The target is pyridoxamine 5'-phosphate oxidase from Mucilaginibacter.

Target sequence: MSGHPTTESLKFFRDEINEVKTAMLTTYTADKGFSSRPMGTAEVDEQGDIWFFTSEHSEKASDISVENTVSLTYSDPKNHTYLSIMGEAELVNDKAKMQQLWNPFVKAFFPEGLEDPKLTLLKITPTDAEYWDGNSSSMVVLFNVLKAAVTGKKYDAGRHGKIAF

Starting antibody Fv, with each chain numbered sequentially: VH: QVQLKQSGPGLVQPSQSLSITCTVSGFSLSLYNVHWVRQSPGKGLEWLGLIKAYGDTHYSPAFISRLSISEDNSKSQVFFKMNSLQADDTAIYFCARLKYTGFGPFFDYWGQGTSVTVSS VL: DIVMTQSQKFMSTTVGDRVSITCKASQNIGGYLAWYQQKPGQSPKLLIYSAEVRYTGVPDRFTGSGSGTDFTLTISNMQSEDLADYFCQQYLDLLRFTFGGGTKLEIK

The two are predicted to dock like this:
Amino acid sequence: MSGHPTTESLKFFRDEINEVKTAMLTTYTADKGFSSRPMGTAEVDEQGDIWFFTSEHSEKASDISVENTVSLTYSDPKNHTYLSIMGEAELVNDKAKMQQLWNPFVKAFFPEGLEDPKLTLLKITPTDAEYWDGNSSSMVVLFNVLKAAVTGKKYDAGRHGKIAF
Amino acid sequence: QVQLKQSGPGLVQPSQSLSITCTVSGFSLSLYNVHWVRQSPGKGLEWLGLIKAYGDTHYSPAFISRLSISEDNSKSQVFFKMNSLQADDTAIYFCARLKYTGFGPFFDYWGQGTSVTVSS
Amino acid sequence: DIVMTQSQKFMSTTVGDRVSITCKASQNIGGYLAWYQQKPGQSPKLLIYSAEVRYTGVPDRFTGSGSGTDFTLTISNMQSEDLADYFCQQYLDLLRFTFGGGTKLEIK
């Protein structure tokens, strides 16, 4: 059993992640509970897998070896777009992929670059996602809600949906 | 091999409409967005807009009142229409593929351009 | 909108020379900058992204540098095939991309 995302839902998923970039990655272990940290997205590939640079000795890498189900949250309050993603995490030590994804902004976090022996990739394979896609800024949203209350017209809060992977 | 092929050149009378078809090959419109950019002697390169998933259009504010972009994914085509052309709309119109790599997007493949002249 | 300025519209040069083309952003764009080459009658081709990373197949005589608001494309050992228009593009403001006015290289 598995869904494949529709063509448009996958395109939306990839576009929104690429436009927002930064996620909160949440891991879980029985002794620590939930732990979250910000992560900069290196790529969302054509299959919908999400890639990050990380250190193989990090706390998140240790958490993933115990429990590989993770949550990713992308939030863009300016555009009222939010994604909640469940997926499975895997550390991938692939120098060719690291070189393919490399860019000078990663160097601020890994000064030794691609030669850093602790540098690795984190791959998240999504299983489920939920999204909220608004069309308005916060001030425009407030105005539209007030206008709808006065005029009796329904307020269009944008789209909400689920993506099965 | 990635290609974007545009419909041919055009001569347009003032206040008439411009229509251009961009046919893509070597990639899927379900995975990549195609943007429209024009190039004129007076203003150089100007980003015009795109259509995203679910028919969501994003247009430059300067063109939003007269621009319409649509697509047919089954034919691998993106359609550009601009109304009410005037002499300063004389330009070469391009479609271009946006690619995200690392931390940033850029236009890695461009169509050949459609040269449009609006007669005075 | 973020305004991209290339102050020199034309530059004269000679084969073998080192040429530097500048681009200035109206606000801090970090390193979210691309450089394109456009030869007469052709479409733009990507040279540099992320301010300093060469795109696939671009000769190493093309070097990008800078961050923030001031950016430079340098061509070492100019070749005749490098005679073209060069323009920068910011992509910090997604879906509101803006371009520099271009710099045309000409042979003396």

All structures and binding changes here are computed predictions, not laboratory measurements.

The first mutant, VH F103Y in CDR-H3, ranks about the same as the starting design, which remains the running best. The phenylalanine lies against target Gly40, Asn103, Phe105 and Val106. Tyrosine keeps most of this, adding contact with target Thr41 and a hydrogen bond to the Gly40 backbone, but it loses Val106 and a backbone hydrogen bond to Lys21. The gains and losses may simply cancel.

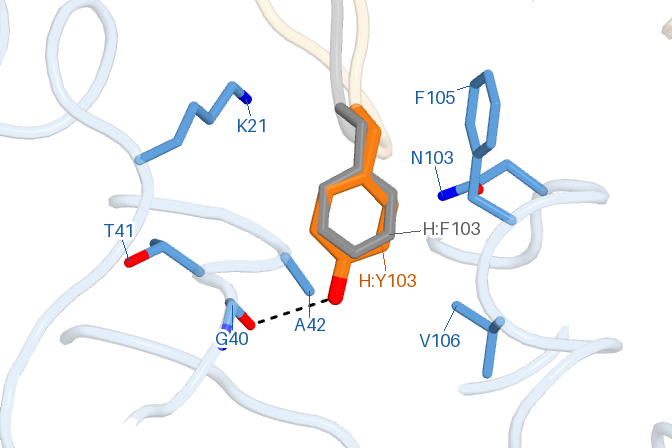
VH F103Y near target Gly40, Thr41, Asn103 and Phe105, with the old side chain in gray, the new one in orange and target residues in blue. Each close-up shows one of several predicted models, with close polar atoms joined by dashes; a bond that most other predictions lack is treated as absent in the text.

VH P105D, also in CDR-H3, is predicted to bind better and becomes the running best. Proline has no consistent contact with the target, whereas aspartate hydrogen-bonds to target Asn18 and forms a salt bridge with Lys21. The likely benefit is that an idle position now offers a carboxylate to two nearby hydrogen-bond donors, one of them positively charged.

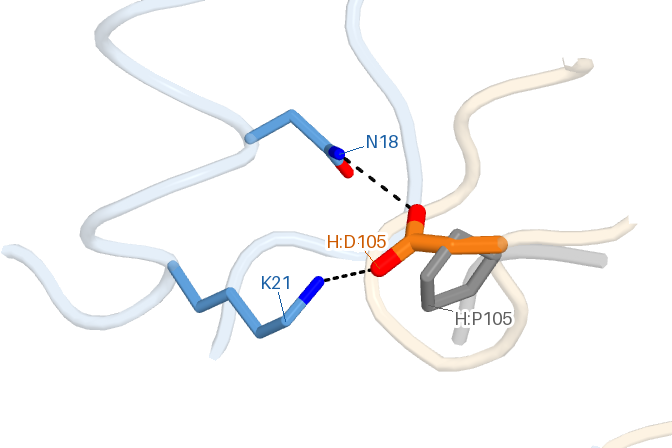
VH P105D beside target Asn18 and Lys21.

Pairing VH D105H with VL L94R in CDR-L3 has a negative predicted effect. Histidine still touches target Asn18, but makes neither the hydrogen bond nor the Lys21 salt bridge. The VL arginine turns leucine's simple contact with target Glu19 into a salt bridge, yet it sits near the like-charged Lys21, and VH Lys52 loses its own bridge to that glutamate. Either edit could be responsible, and neither is kept.

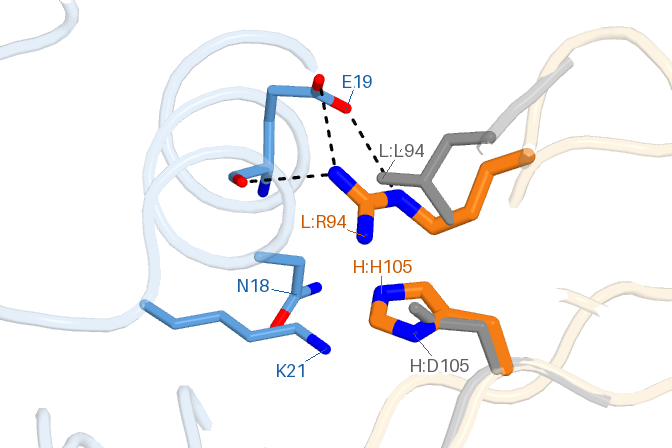
VH D105H and VL L94R with target Asn18, Glu19 and Lys21.

A mutant with VH N33E in CDR-H1 and VH Y54S in CDR-H2 ranks far worse. In the running best, the asparagine hydrogen-bonds to target Lys11 and Asp15, while the tyrosine rests on Glu8 and Phe12 and bonds to the Ser9 backbone. The mutant cannot be placed reliably, so its contacts are unknown. An acid near target Asp15 and the loss of a large ring are both plausible costs.

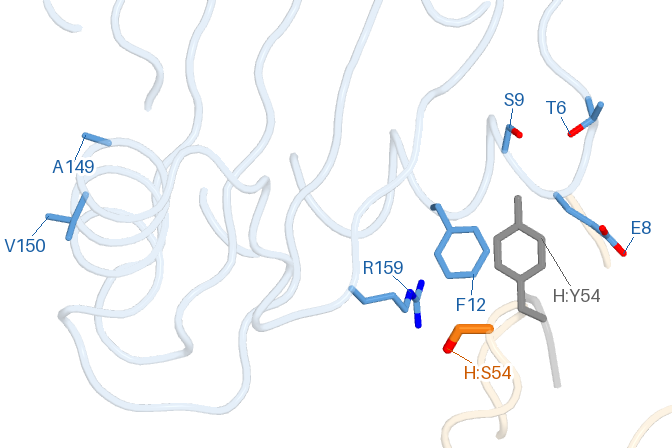
VH Y54S near target Glu8, Ser9, Phe12 and Arg159.

For VH D56R in CDR-H2, the predicted effect is positive. The aspartate has no stable partner in the running best, but arginine lies against target Phe12 and makes a salt bridge with Glu16. Its length and positive charge seem to suit this acidic stretch of target helix. The edit joins VH P105D in the running best.

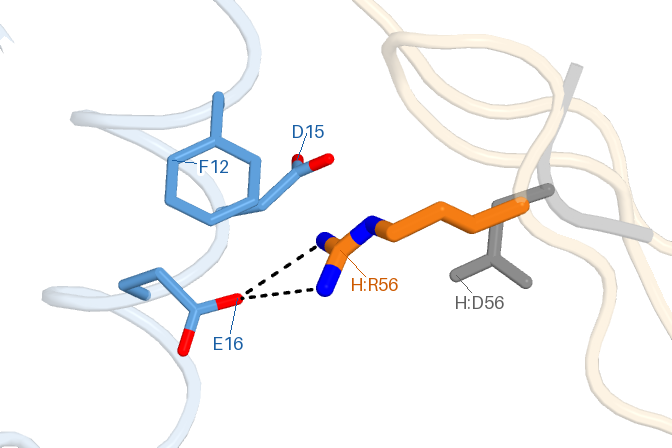
VH D56R alongside target Phe12, Asp15 and Glu16.

VH K52S, in the same loop, is predicted to bind much worse and is dropped. Lysine forms a salt bridge with target Glu19, while the short, neutral serine only grazes Lys11 and Asp15. Since this is a single edit, the loss belongs to this position, which probably needs both reach and positive charge.

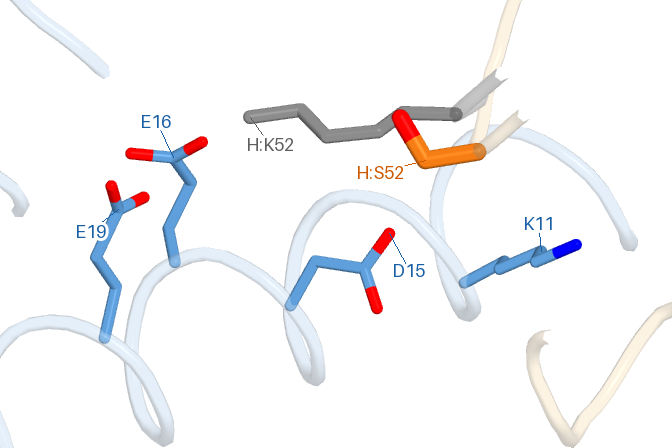
VH K52S with target Lys11, Asp15, Glu16 and Glu19.

Two CDR-L1 edits, VL G31S and VL Y32L, leave the ranking essentially unchanged and are not carried forward. The glycine brushes target Phe105 and the tyrosine leans against it, but neither replacement holds a contact. That suggests this particular light-chain packing contributes little.

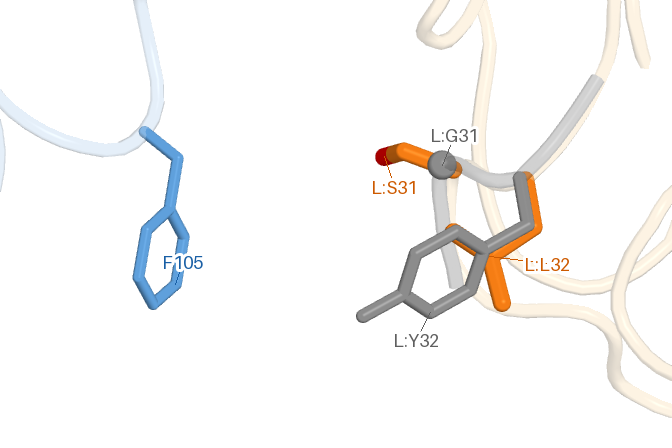
VL G31S and VL Y32L near target Phe105.

The predicted effect of VH T101L in CDR-H3 is neutral, so the running best stands. Threonine uses its backbone to hydrogen-bond to target Lys21. In the mutant, VH Gly102 takes over that bond and the new leucine meets target Leu101. This hydrophobic gain may be offset by VH Phe103 losing contact with target Asn103 and Val106.

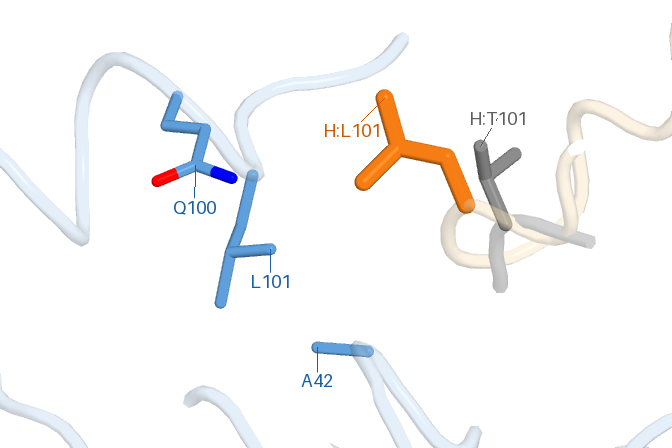
VH T101L among target Ala42, Gln100 and Leu101.

With VH T101D and VL G31E together, the design ranks worse. The aspartate lacks threonine's backbone bond to target Lys21 and only skims Ala42, while the glutamate, much like the glycine before it, makes marginal contact around target Phe105. Charged groups are costly to strip of water, and these nonpolar neighbours offer no compensating charge, which may explain the result. VH Tyr54 also loses its bond to target Ser9.

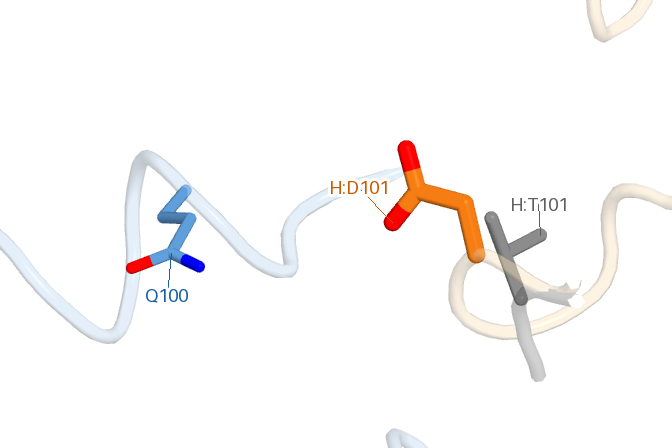
VH T101D next to target Gln100.

VH L31G in CDR-H1 plus VH K52P has a strongly negative predicted effect. Beforehand, the leucine touches target Glu46 and hydrogen-bonds through its backbone to Arg14, and the lysine pairs with target Glu19. No trustworthy arrangement emerges for the mutant. Losing the lysine could be enough, given VH K52S, though flexible glycine and rigid proline may also distort their loops.

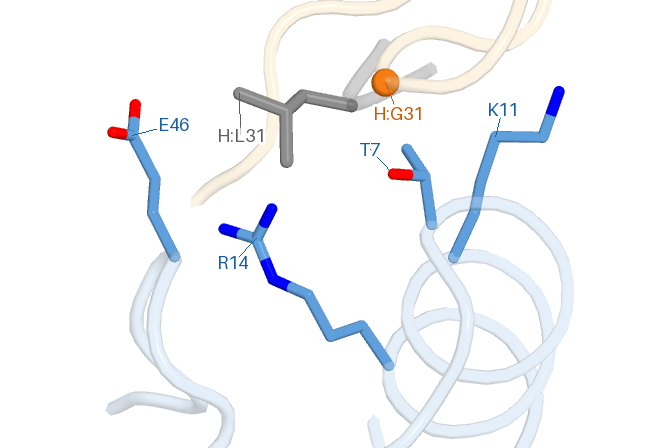
VH L31G with target Thr7, Lys11, Arg14 and Glu46.

Combining VH Y54D with VH Y100N in CDR-H3 gives a mutant predicted to bind far worse. VH Tyr54 covers target Glu8, Ser9 and Phe12, and VH Tyr100 rests on target Asn18. With both rings replaced by small polar groups, the modelled complex is too uncertain to read. Both mutants lacking VH Tyr54 fare badly, which suggests that it matters, although neither isolates it.

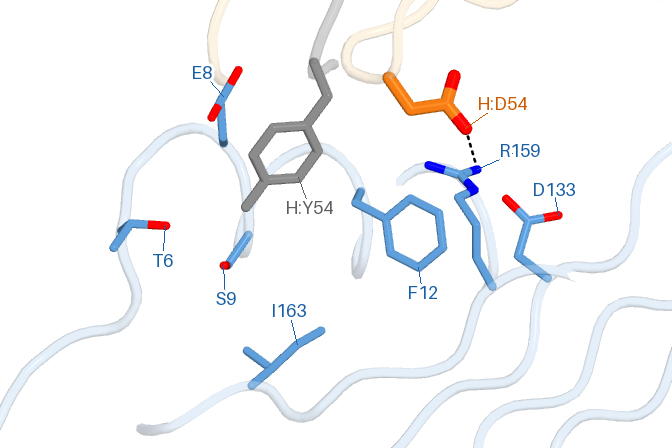
VH Y54D near target Glu8, Ser9, Phe12, Asp133 and Arg159.

VH L29N in CDR-H1, together with VH F103E, ranks much worse. VH position 29 keeps its backbone hydrogen bond to target Lys11. At VH position 103, however, phenylalanine reaches target Ala42, Asn103, Phe105 and Val106, and glutamate retains only Phe105. A charge on this largely nonpolar patch is the likelier cause, though the edits are not tested separately.

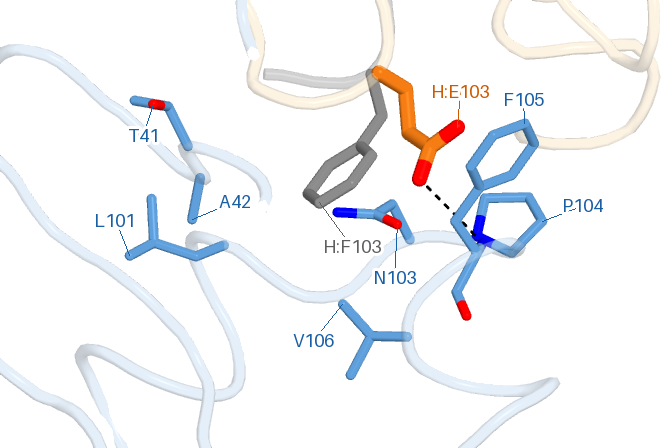
VH F103E among target Ala42, Asn103, Phe105 and Val106.

The predicted effect is negative for VH R56E with VL L95I in CDR-L3. Reversing the charge removes arginine's contact with target Phe12 and its salt bridge to Glu16, and the isoleucine loses leucine's faint contact with target Glu19. Like aspartate earlier, glutamate finds no lasting partner at VH position 56, consistent with a preference for a positive side chain there.

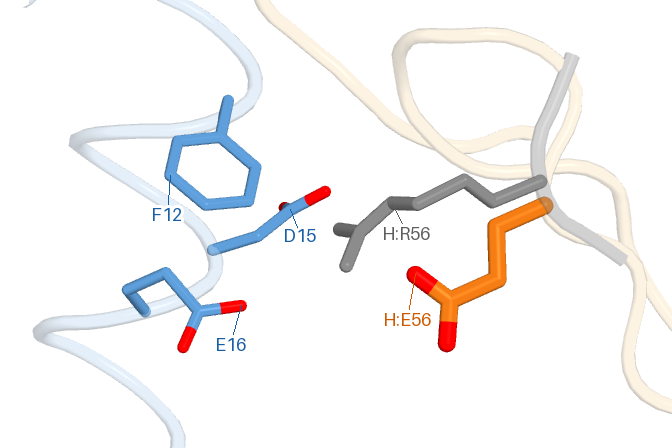
VH R56E beside target Phe12, Asp15 and Glu16.

VL G31F ranks level with the running best and is not kept. Where glycine only brushes target Phe105, phenylalanine settles against Pro104. Aromatic rings often stack well on proline, but this added contact makes no clear difference here.

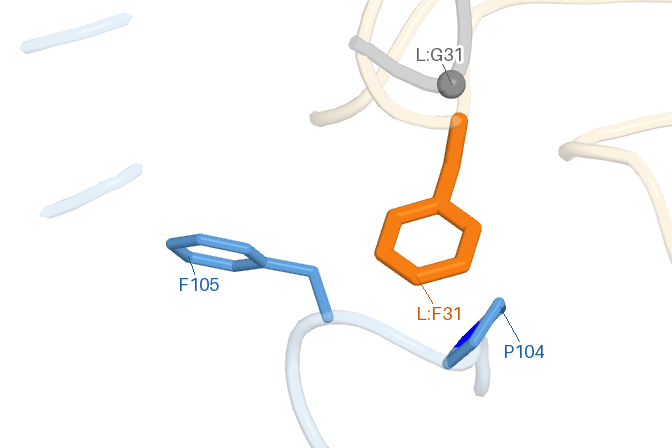
VL G31F with target Pro104 and Phe105.

The mutant carrying VH N33R and VL L95Y is predicted to bind better, and both edits enter the running best. Arginine replaces asparagine's hydrogen bonds to target Lys11 and Asp15 with a salt bridge to Asp15, while lying against the like-charged Lys11. That lysine gains a salt bridge to framework VH Glu71, which may ease the repulsion. The VL tyrosine contacts and hydrogen-bonds to target Glu19, which leucine hardly reaches. Either edit, or both, could supply the gain.

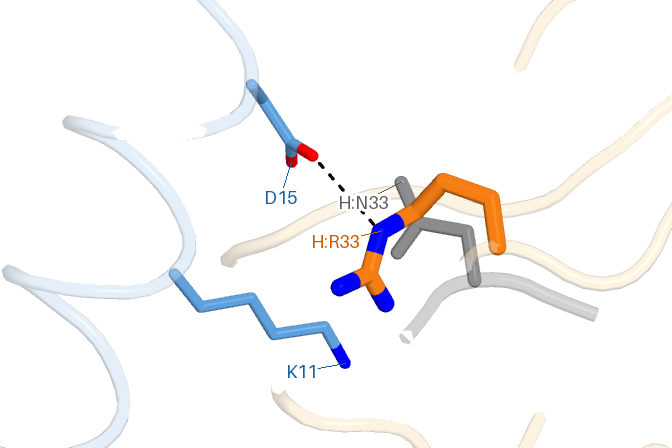
VH N33R next to target Lys11 and Asp15.

On this new background, VL G31F again has no appreciable predicted effect. Glycine now has no regular target contact, and phenylalanine once more finds target Pro104. That contact alone appears insufficient, and the running best is unchanged.

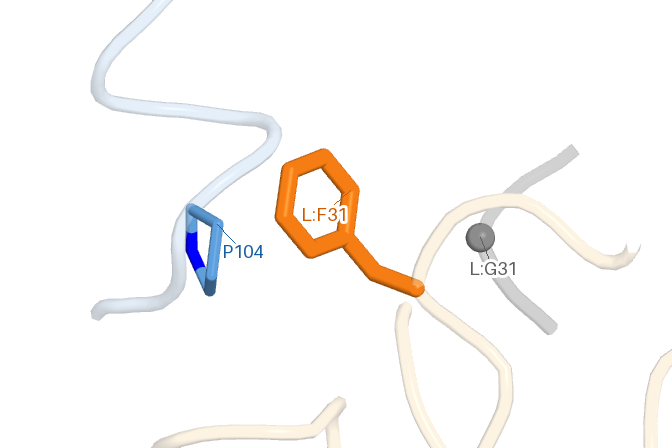
VL G31F beside target Pro104.

Making VH T101L and VL G31F together produces a mutant that ranks better, and both are kept. Leucine gives up threonine's backbone bond to target Lys21 and sits against Glu43 and Leu101, while phenylalanine adds the contact with target Pro104 that glycine lacks. The Fv also shifts: VH Tyr32 regains a hydrogen bond to target Glu46, and VH Arg56 leaves target Phe12, Asp15 and Glu16 for Asp133 and Gly134. Each edit is neutral alone, so they may cooperate. However, VH T101L alone is tested only without VH N33R and VL L95Y, so the background could also matter.

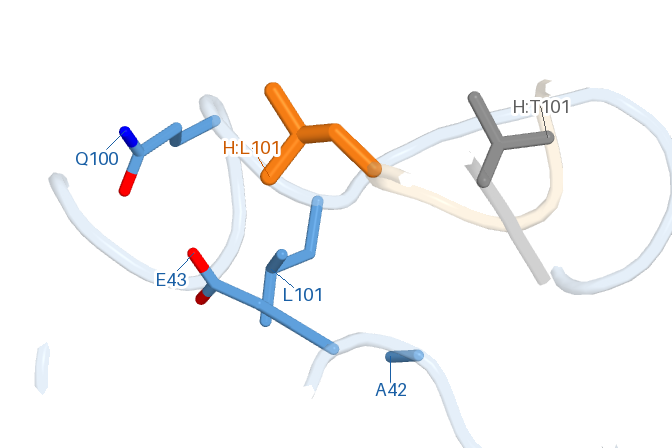
VH T101L with target Ala42, Glu43, Gln100 and Leu101.

That mutant is the overall best, ranking far better than the start with a confidently modelled interface. It carries VH N33R, D56R, T101L and P105D, plus VL G31F and L95Y.

Final sequence: VH: QVQLKQSGPGLVQPSQSLSITCTVSGFSLSLYRVHWVRQSPGKGLEWLGLIKAYGRTHYSPAFISRLSISEDNSKSQVFFKMNSLQADDTAIYFCARLKYLGFGDFFDYWGQGTSVTVSS VL: DIVMTQSQKFMSTTVGDRVSITCKASQNIGFYLAWYQQKPGQSPKLLIYSAEVRYTGVPDRFTGSGSGTDFTLTISNMQSEDLADYFCQQYLDLYRFTFGGGTKLEIK

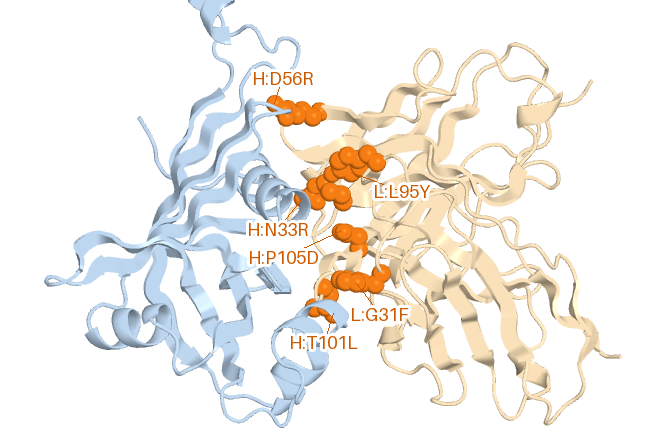
The whole final complex, with the target in pale blue, the binder in pale orange and side chains that differ from the start as orange spheres.

For this target, the predictions favor a binder that matches the charges along the N-terminal helix. That means long, positive side chains at VH 33 and 52, facing target Asp15 and Glu19, and an aspartate at VH 105 for target Lys21. Arginine is also favored at VH 56, where it can reach target Glu16 or Asp133, depending on how the Fv sits. Single edits support VH 52, 56 and 105, whereas VH Arg33 and the hydrogen-bonding VL Tyr95 are supported only as a pair.

The predictions also favor aromatic rings at two sites: VH Tyr54 over target Glu8, Ser9 and Phe12, and phenylalanine or tyrosine at VH 103 against the patch around target Gly40 and Phe105. Hydrophobic VH Leu101 and VL Phe31, taken together, extend the packing to target Leu101 and Pro104.

The changes to avoid are replacing VH Lys52 with a short neutral residue and, on the evidence of paired edits, giving up VH Asp105, trading the heavy-chain interface rings for small polar groups, or placing acids beside the target's acidic helix face or nonpolar patch.